User: What surface does this 65-residue minibinder cover on its target, a peptidase from Eubacteriales?

Target: MQNLILTSTGFTNRNIKEKFLELVNMPKDKIRAIFIPTAAITEDAKVWIPECKNDLLDAGILEDNIVTYDLDRIMSCDEICNFNVIYVCGGTTQHLLNKMNETNFNIPLKKFLHNGGIYVGVSAGSVVLSQNLPNNLGYINCTLNVHAEEGTECGYLNTSDCPNVKLMDNQAIIITDNDIAIIE

Starting binder: MTAEEYLELAEQMTPEQLDFLRGRLLNRAYNSSPEEKERAERYFERYREGGDKDAFRRAVEILQQ

Folding the sequences together gives this model.
Amino acid sequence: MQNLILTSTGFTNRNIKEKFLELVNMPKDKIRAIFIPTAAITEDAKVWIPECKNDLLDAGILEDNIVTYDLDRIMSCDEICNFNVIYVCGGTTQHLLNKMNETNFNIPLKKFLHNGGIYVGVSAGSVVLSQNLPNNLGYINCTLNVHAEEGTECGYLNTSDCPNVKLMDNQAIIITDNDIAIIE
Amino acid sequence: MTAEEYLELAEQMTPEQLDFLRGRLLNRAYNSSPEEKERAERYFERYREGGDKDAFRRAVEILQQ
Repeated sequence: MQNLILTSTGFTNRNIKEKFLELVNMPKDKIRAIFIPTAAITEDAKVWIPECKNDLLDAGILEDNIVTYDLDRIMSCDEICNFNVIYVCGGTTQHLLNKMNETNFNIPLKKFLHNGGIYVGVSAGSVVLSQNLPNNLGYINCTLNVHAEEGTECGYLNTSDCPNVKLMDNQAIIITDNDIAIIE
Repeated sequence: MTAEEYLELAEQMTPEQLDFLRGRLLNRAYNSSPEEKERAERYFERYREGGDKDAFRRAVEILQQ
């Protein structure tokens, strides 16, 4: 089982937020989330950290149920499985990927997804799962361009036929097990 | 976030970032009428042009009702 939402700008588009809530499929006040701001290392990117967290709050997740994790220690599989959502902010993609690899984040992430957890990526947080960089996490077999002026056509996505995906800011890739689609 | 928390965030932003934040707030304002959104836009403009912090807070309050 795996459920991933790969976005350009997060929940700016209400349809993406509603799809997220549909996939989570639980009372909003029971959702527990990990918030990963690690990519935001420049001053310009850091300014957006509170607004990225607002995507979760605006979706109805209680602030007391949101835990910040900066990829600054090893997170165990037992610890990560207490959460329903992982939300990964944008910023500097290579830095984010380096921190994920240094902490072996792929290990607890795999268990989390297998147990039905939802990964939400924003910009860099989406790209680290794609083929853009070496040693990527490999959850989608395409390159991924975010903030695109023109996006890949929404609907079912076969990455063998479309190895280069572009997301406009109002689009997201939804991965549900082996099914991949672009929504807007 | 409260209007004051948004103002604190806005004070750290470039004009380009403020435009993006304004757009996100307008898009979330599902309960606001077109007329209310237009008023909020005028309040955002007073902040952008002259630093009117009360106008900024008022715009956010309109959009969060």

Reply: It covers a helical stretch and a neighbouring loop. The target offers a hydrophobic patch at Val47, Trp48 and Pro50, an acidic area around Glu51 and Asp55, and a polar edge from Thr9 to Arg14. The binder meets these mainly through helices 1 and 2. Every structure here, and every gain, loss or tie, is computed rather than measured. Each variant is compared with the parent sequence, the best design so far.

User: What does R28K+R46A do?

Reply: It ranks higher and becomes the parent sequence. In binder helix 2, Arg28 forms a salt bridge with target Glu51; Lys28 keeps it and also reaches Asp58. Binder Tyr6 additionally settles against target Glu51. Position 46, in helix 3, has no lasting contact either way, so lysine is the likelier contributor, though neither change is isolated.

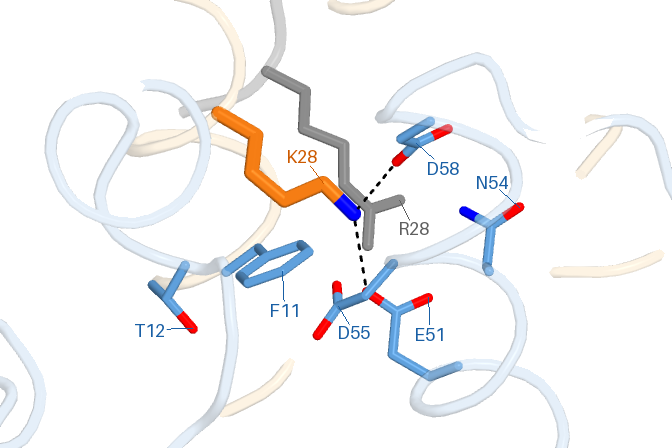
R28K beside target Glu51, Asp55 and Asp58, with the old side chain gray, the new one orange and target residues blue. Here and below, any dashes link polar atoms that lie close in one sampled model; the text counts only contacts that most of the models share.

User: How does F20Y+R24M fare?

Reply: It is predicted to bind far worse. In binder helix 2, Phe20 rests on target Thr9 and Trp48, while Arg24 hydrogen-bonds to Thr12 and the Thr9 backbone and pairs with Glu51 and Asp55. The variant cannot be placed reliably. Methionine lacks arginine's charge and hydrogen-bond donors, a plausible cause, though tyrosine's hydroxyl may also interfere.

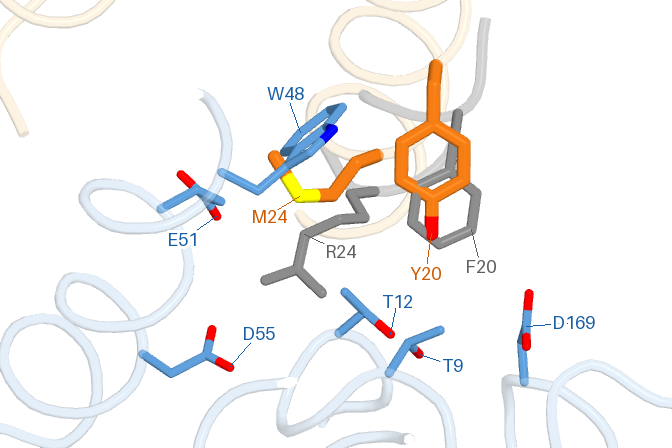
F20Y+R24M near target Thr9, Thr12, Trp48, Glu51 and Asp55.

User: And L9D+F20A?

Reply: This ranks far lower, with no dependable binding geometry. Leu9, in binder helix 1, normally covers target Val47 and Pro50, where aspartate would put a charge against nonpolar surface. Ala20 also removes the ring lying on target Thr9 and Trp48. This pair alone cannot separate the effects.

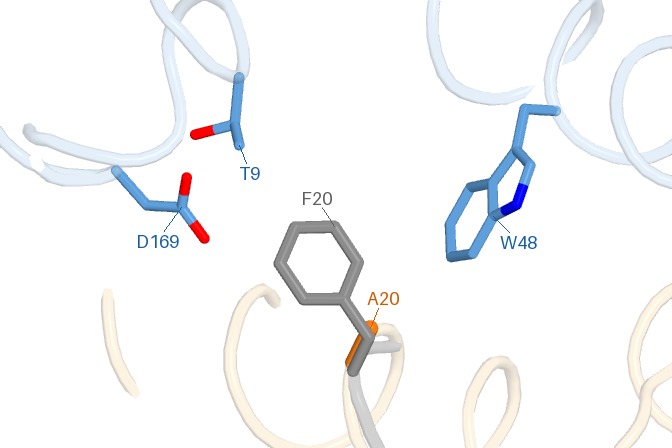
F20A near target Thr9 and Trp48, with the variant laid onto the earlier design's pose.

User: What about Q17L+R24L?

Reply: The pair is predicted to diminish binding sharply, and its placement is uncertain. Gln17, in binder helix 2, hydrogen-bonds to the target's Asp44 backbone and touches Trp48. Leucine side chains can supply neither that bond nor Arg24's salt bridges, which may explain the drop.

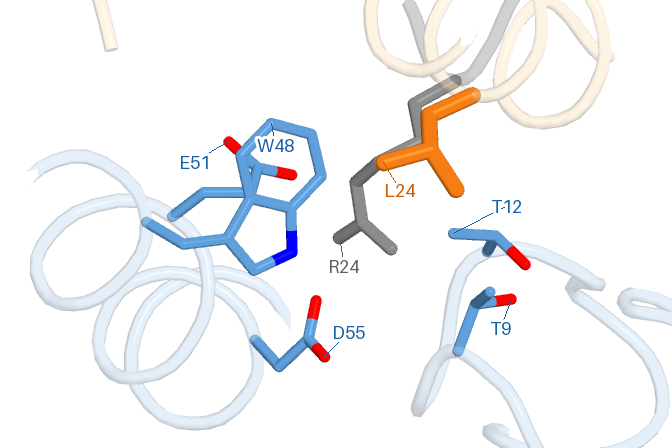
R24L among target Thr9, Thr12, Glu51 and Asp55.

User: What happens with M1Y+Y6R+Q17N+N27D?

Reply: It ranks far lower. In the parent sequence, terminal Met1 meets target Pro50 and Asn54, and Tyr6 in helix 1 hydrogen-bonds to target Glu51 and Asn54. From helix 2, Gln17 reaches target Asp44 and Asn27 touches target Thr12. With all these altered and no trustworthy pose, the cause stays unresolved.

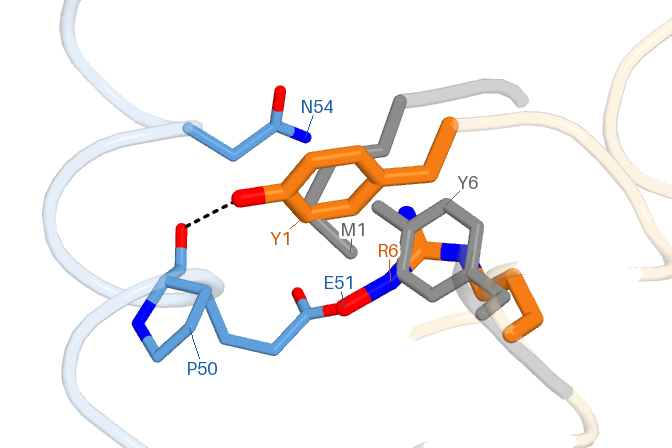
M1Y+Y6R beside target Pro50, Glu51 and Asn54.

User: How about Y6F+M13T?

Reply: Predicted binding is worse. Phe6 lacks the hydroxyl for hydrogen bonding to target Glu51 and Asn54. In a binder loop, Met13 covers target Val47 and Trp48, whereas the shorter Thr13 only grazes Trp48. Binder Lys28 also loses its bridge to target Glu51. Either change could be responsible.

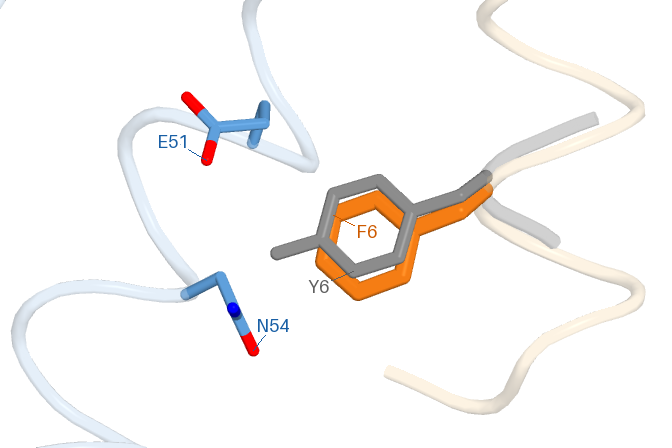
Y6F beside target Glu51 and Asn54.

User: What comes of F20A+N27S+N31D+Q64R?

Reply: It is predicted to boost binding, and all four changes carry forward. Asp31, in a binder loop, pairs with target Arg14, and Arg64, in helix 4, pairs with target Asp58; neither predecessor holds a steady contact. Ala20 keeps target Trp48 but loses Thr9, and Ser27 draws back from target Thr12. Binder Lys28 gains a bridge to target Asp55, while Tyr30 gains contacts with the target's Phe11 backbone and Asn13.

The complementary charges plausibly outweigh the lost packing. Since Ala20 is tolerated here, L9D becomes the stronger suspect in L9D+F20A.

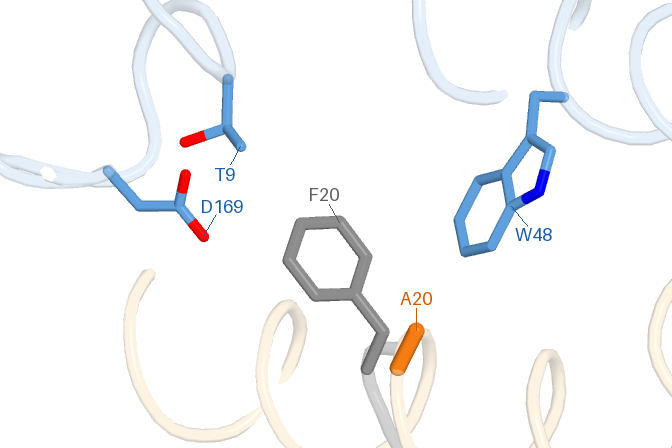
F20A near target Thr9 and Trp48.

User: Where does R24K+Y30M land?

Reply: It ranks far lower. Lys24 still pairs with target Glu51 but loses Asp55, Thr12 and the Thr9 backbone. In the binder loop, Met30 touches only target Arg14, giving up tyrosine's hydrogen bond to Phe11 and packing against Asn13 and Lys17. Arginine's branched tip may offer more than charge alone, but the loss of Tyr30 confounds that reading.

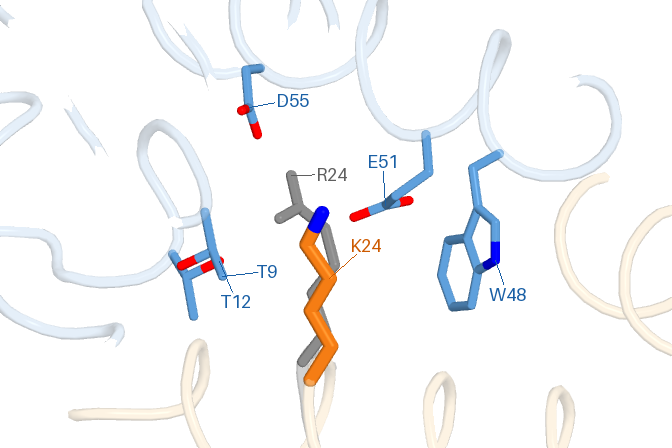
R24K among target Thr9, Thr12, Glu51 and Asp55.

User: And A20V+K28T?

Reply: This variant is predicted to bind much worse. Val20 touches target Trp48 just as alanine does. Thr28 stays against target Thr12 but forfeits lysine's salt bridges to Glu51, Asp55 and Asp58. A short, neutral side chain probably serves that acidic cluster poorly.

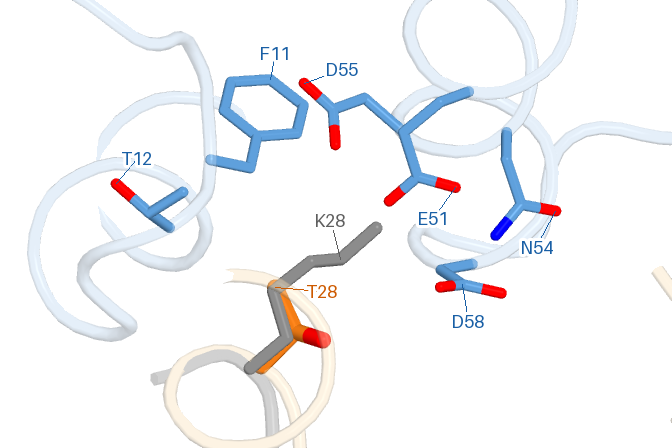
K28T near target Thr12, Glu51, Asp55 and Asp58.

User: What does T2N+S32A do?

Reply: It ranks higher and becomes the new parent sequence. Both positions lie in binder loops, with no stable target contact before or after, so the contacts do not explain the gain.

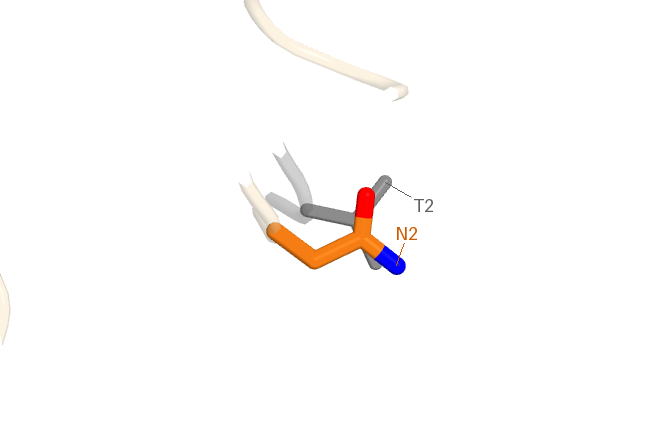
T2N, with no target residue close enough to draw.

User: How does A29G+E61R fare?

Reply: It ranks lower. Neither binder position 29, in a loop, nor 61, in helix 4, engages the target in either form, but binder Tyr30 loses its packing against target Lys17. Glycine might loosen the loop holding that tyrosine, though this is only an inference.

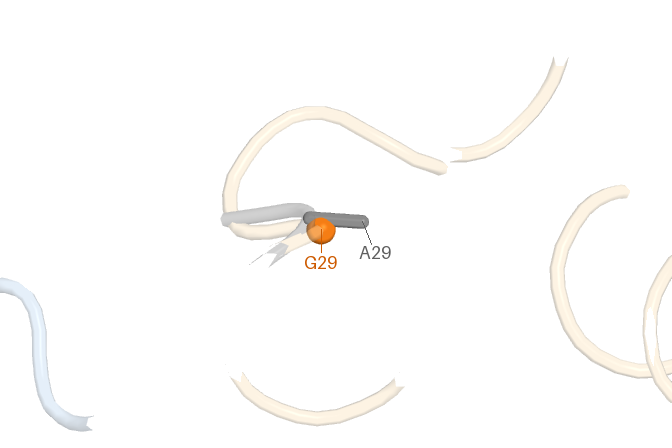
A29G, with no target residue near enough to show.

User: What about L9M+K28H+Y30F+R64E?

Reply: These changes are predicted to diminish binding greatly, leaving no reliable pose. Mostly neutral histidine replaces the lysine facing the target's acidic cluster, and Glu64 would put a like charge near target Asp58. Phe30 lacks the hydroxyl that likely bonds to the target's Phe11 backbone, while Met9 replaces the leucine on target Val47. Several penalties may add up.

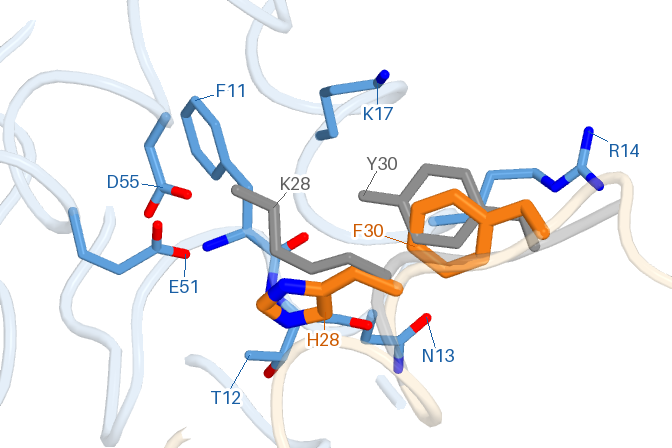
K28H+Y30F near target Phe11, Arg14, Glu51 and Asp55, with the variant laid onto the earlier design's pose.

User: And Y6H+L21K?

Reply: It ranks about level, so the parent sequence stays. His6 only brushes target Glu51 and Asn54, losing tyrosine's hydrogen bonds. In binder helix 2, Lys21 preserves leucine's contact with target Trp48 and adds a salt bridge to Glu51. Binder Met1 and Leu9 gain packing, but Lys28 and Arg64 lose their bridges to target Glu51 and Asp58, respectively. The gains and losses may cancel.

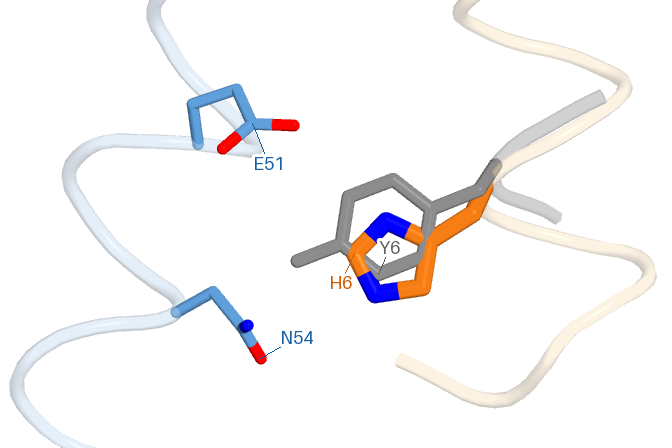
Y6H beside target Glu51 and Asn54.

User: What happens with Y6R+L9Y+K28M+R64K?

Reply: It is predicted to bind worse. Arg6 trades tyrosine's hydrogen bonds for a salt bridge to target Glu51, and Tyr9 lies on target Pro50 instead of Val47. Met28 keeps target Thr12 but no salt bridges, and Lys64 lets go of target Asp58. The new charge pair may only partly compensate.

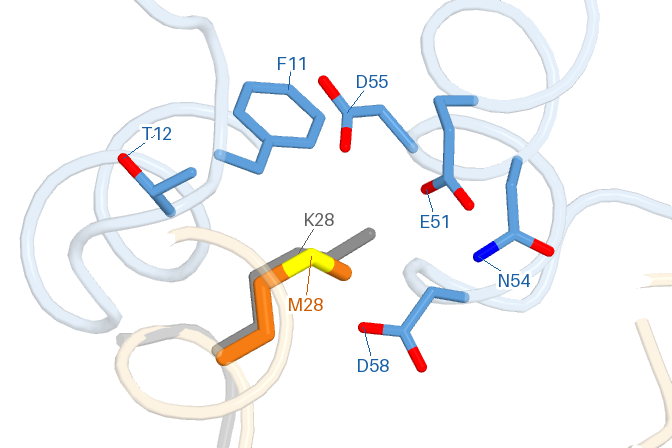
K28M near target Thr12, Glu51, Asp55 and Asp58.

User: How about S33T+E38A?

Reply: Predicted binding is essentially unchanged, and the pair is not kept. Binder positions 33, in a loop, and 38, in helix 3, make no persistent target contact with either side chain, consistent with a neutral result.

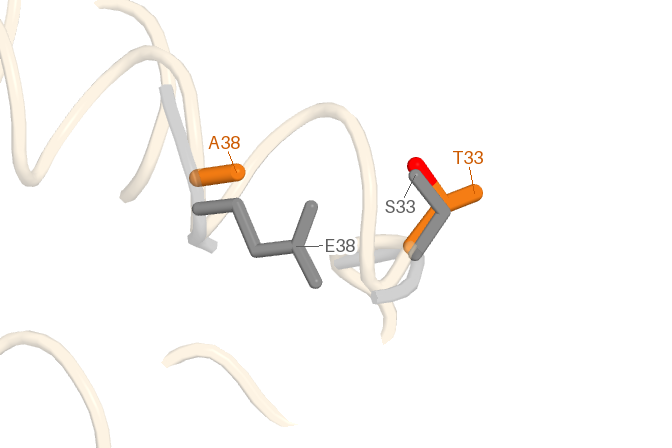
S33T+E38A, with no target residue within drawing range.

User: Where does M1D+Q12W land?

Reply: It ranks far lower. Binder Met1 rests on target Pro50 and hydrogen-bonds through its backbone to Asn54; Asp1 does neither. In helix 1, Gln12 skims target Val47, while Trp12 finds no steady partner. Binder Tyr30 also loses its backbone bond to target Arg14. Losing the terminal contact may matter, though the bulky tryptophan could contribute.

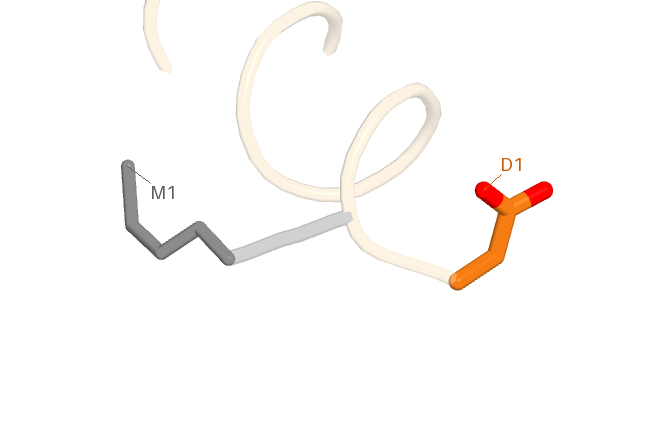
M1D, with the old binder laid onto the new pose and no target residue close enough to draw.

User: What does Y6N+L9F do?

Reply: It is predicted to bind far worse. Phe9 spreads beyond leucine's contact with target Val47 onto Trp48, Pro50 and Glu51, but the short Asn6 loses the hydrogen bonds to target Glu51 and Asn54. Binder Met1 also leaves target Pro50, and Arg64 leaves target Asp58. Broader packing apparently does not repay these losses, and the larger ring may itself displace its neighbours.

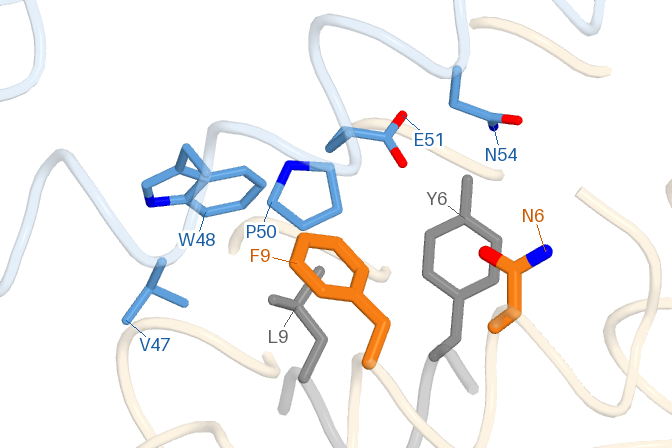
Y6N+L9F near target Val47, Trp48, Pro50, Glu51 and Asn54.

User: Which design is best overall, and what does this target want from a binder?

Reply: The best carries T2N+F20A+N27S+R28K+N31D+S32A+R46A+Q64R. It ranks far higher than the start, and its interface is predicted with confidence.

Final binder: MNAEEYLELAEQMTPEQLDALRGRLLSKAYDASPEEKERAERYFEAYREGGDKDAFRRAVEILRQ

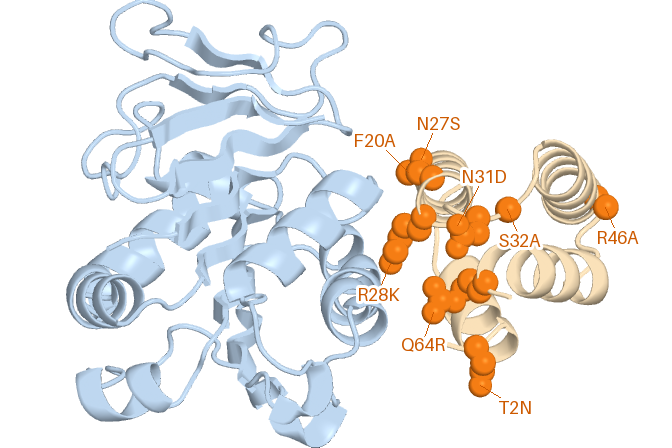
The final complex, with the target pale blue, the binder pale orange and side chains that differ from the start as orange spheres.

The predictions favor long, positive side chains facing the target's acidic cluster: binder Arg24 for Glu51, Asp55 and the Thr9 backbone, Lys28 for Glu51, Asp55 and Asp58, and Arg64 for Asp58. At the polar edge, they favor binder Tyr30 lying along target Asn13, Arg14 and Lys17 and bonding to the Phe11 backbone, with an acidic binder residue, Asp31, opposite Arg14.

Over target Val47, Trp48 and Pro50, they favor nonpolar contact from binder Met1, Leu9, Met13 and Leu21, with alanine sufficient at position 20. Binder Tyr6 supplies hydrogen bonds to target Glu51 and Asn54, although histidine is tolerated there alongside Lys21, and binder Gln17 reaches the target's Asp44 backbone.

Because the changes come in groups, these preferences are inferences. The predictions argue against replacing binder Arg24, even with lysine, removing the charge at position 28, placing acids at 1, 9 or 64, or giving up either interface tyrosine without a compensating polar contact.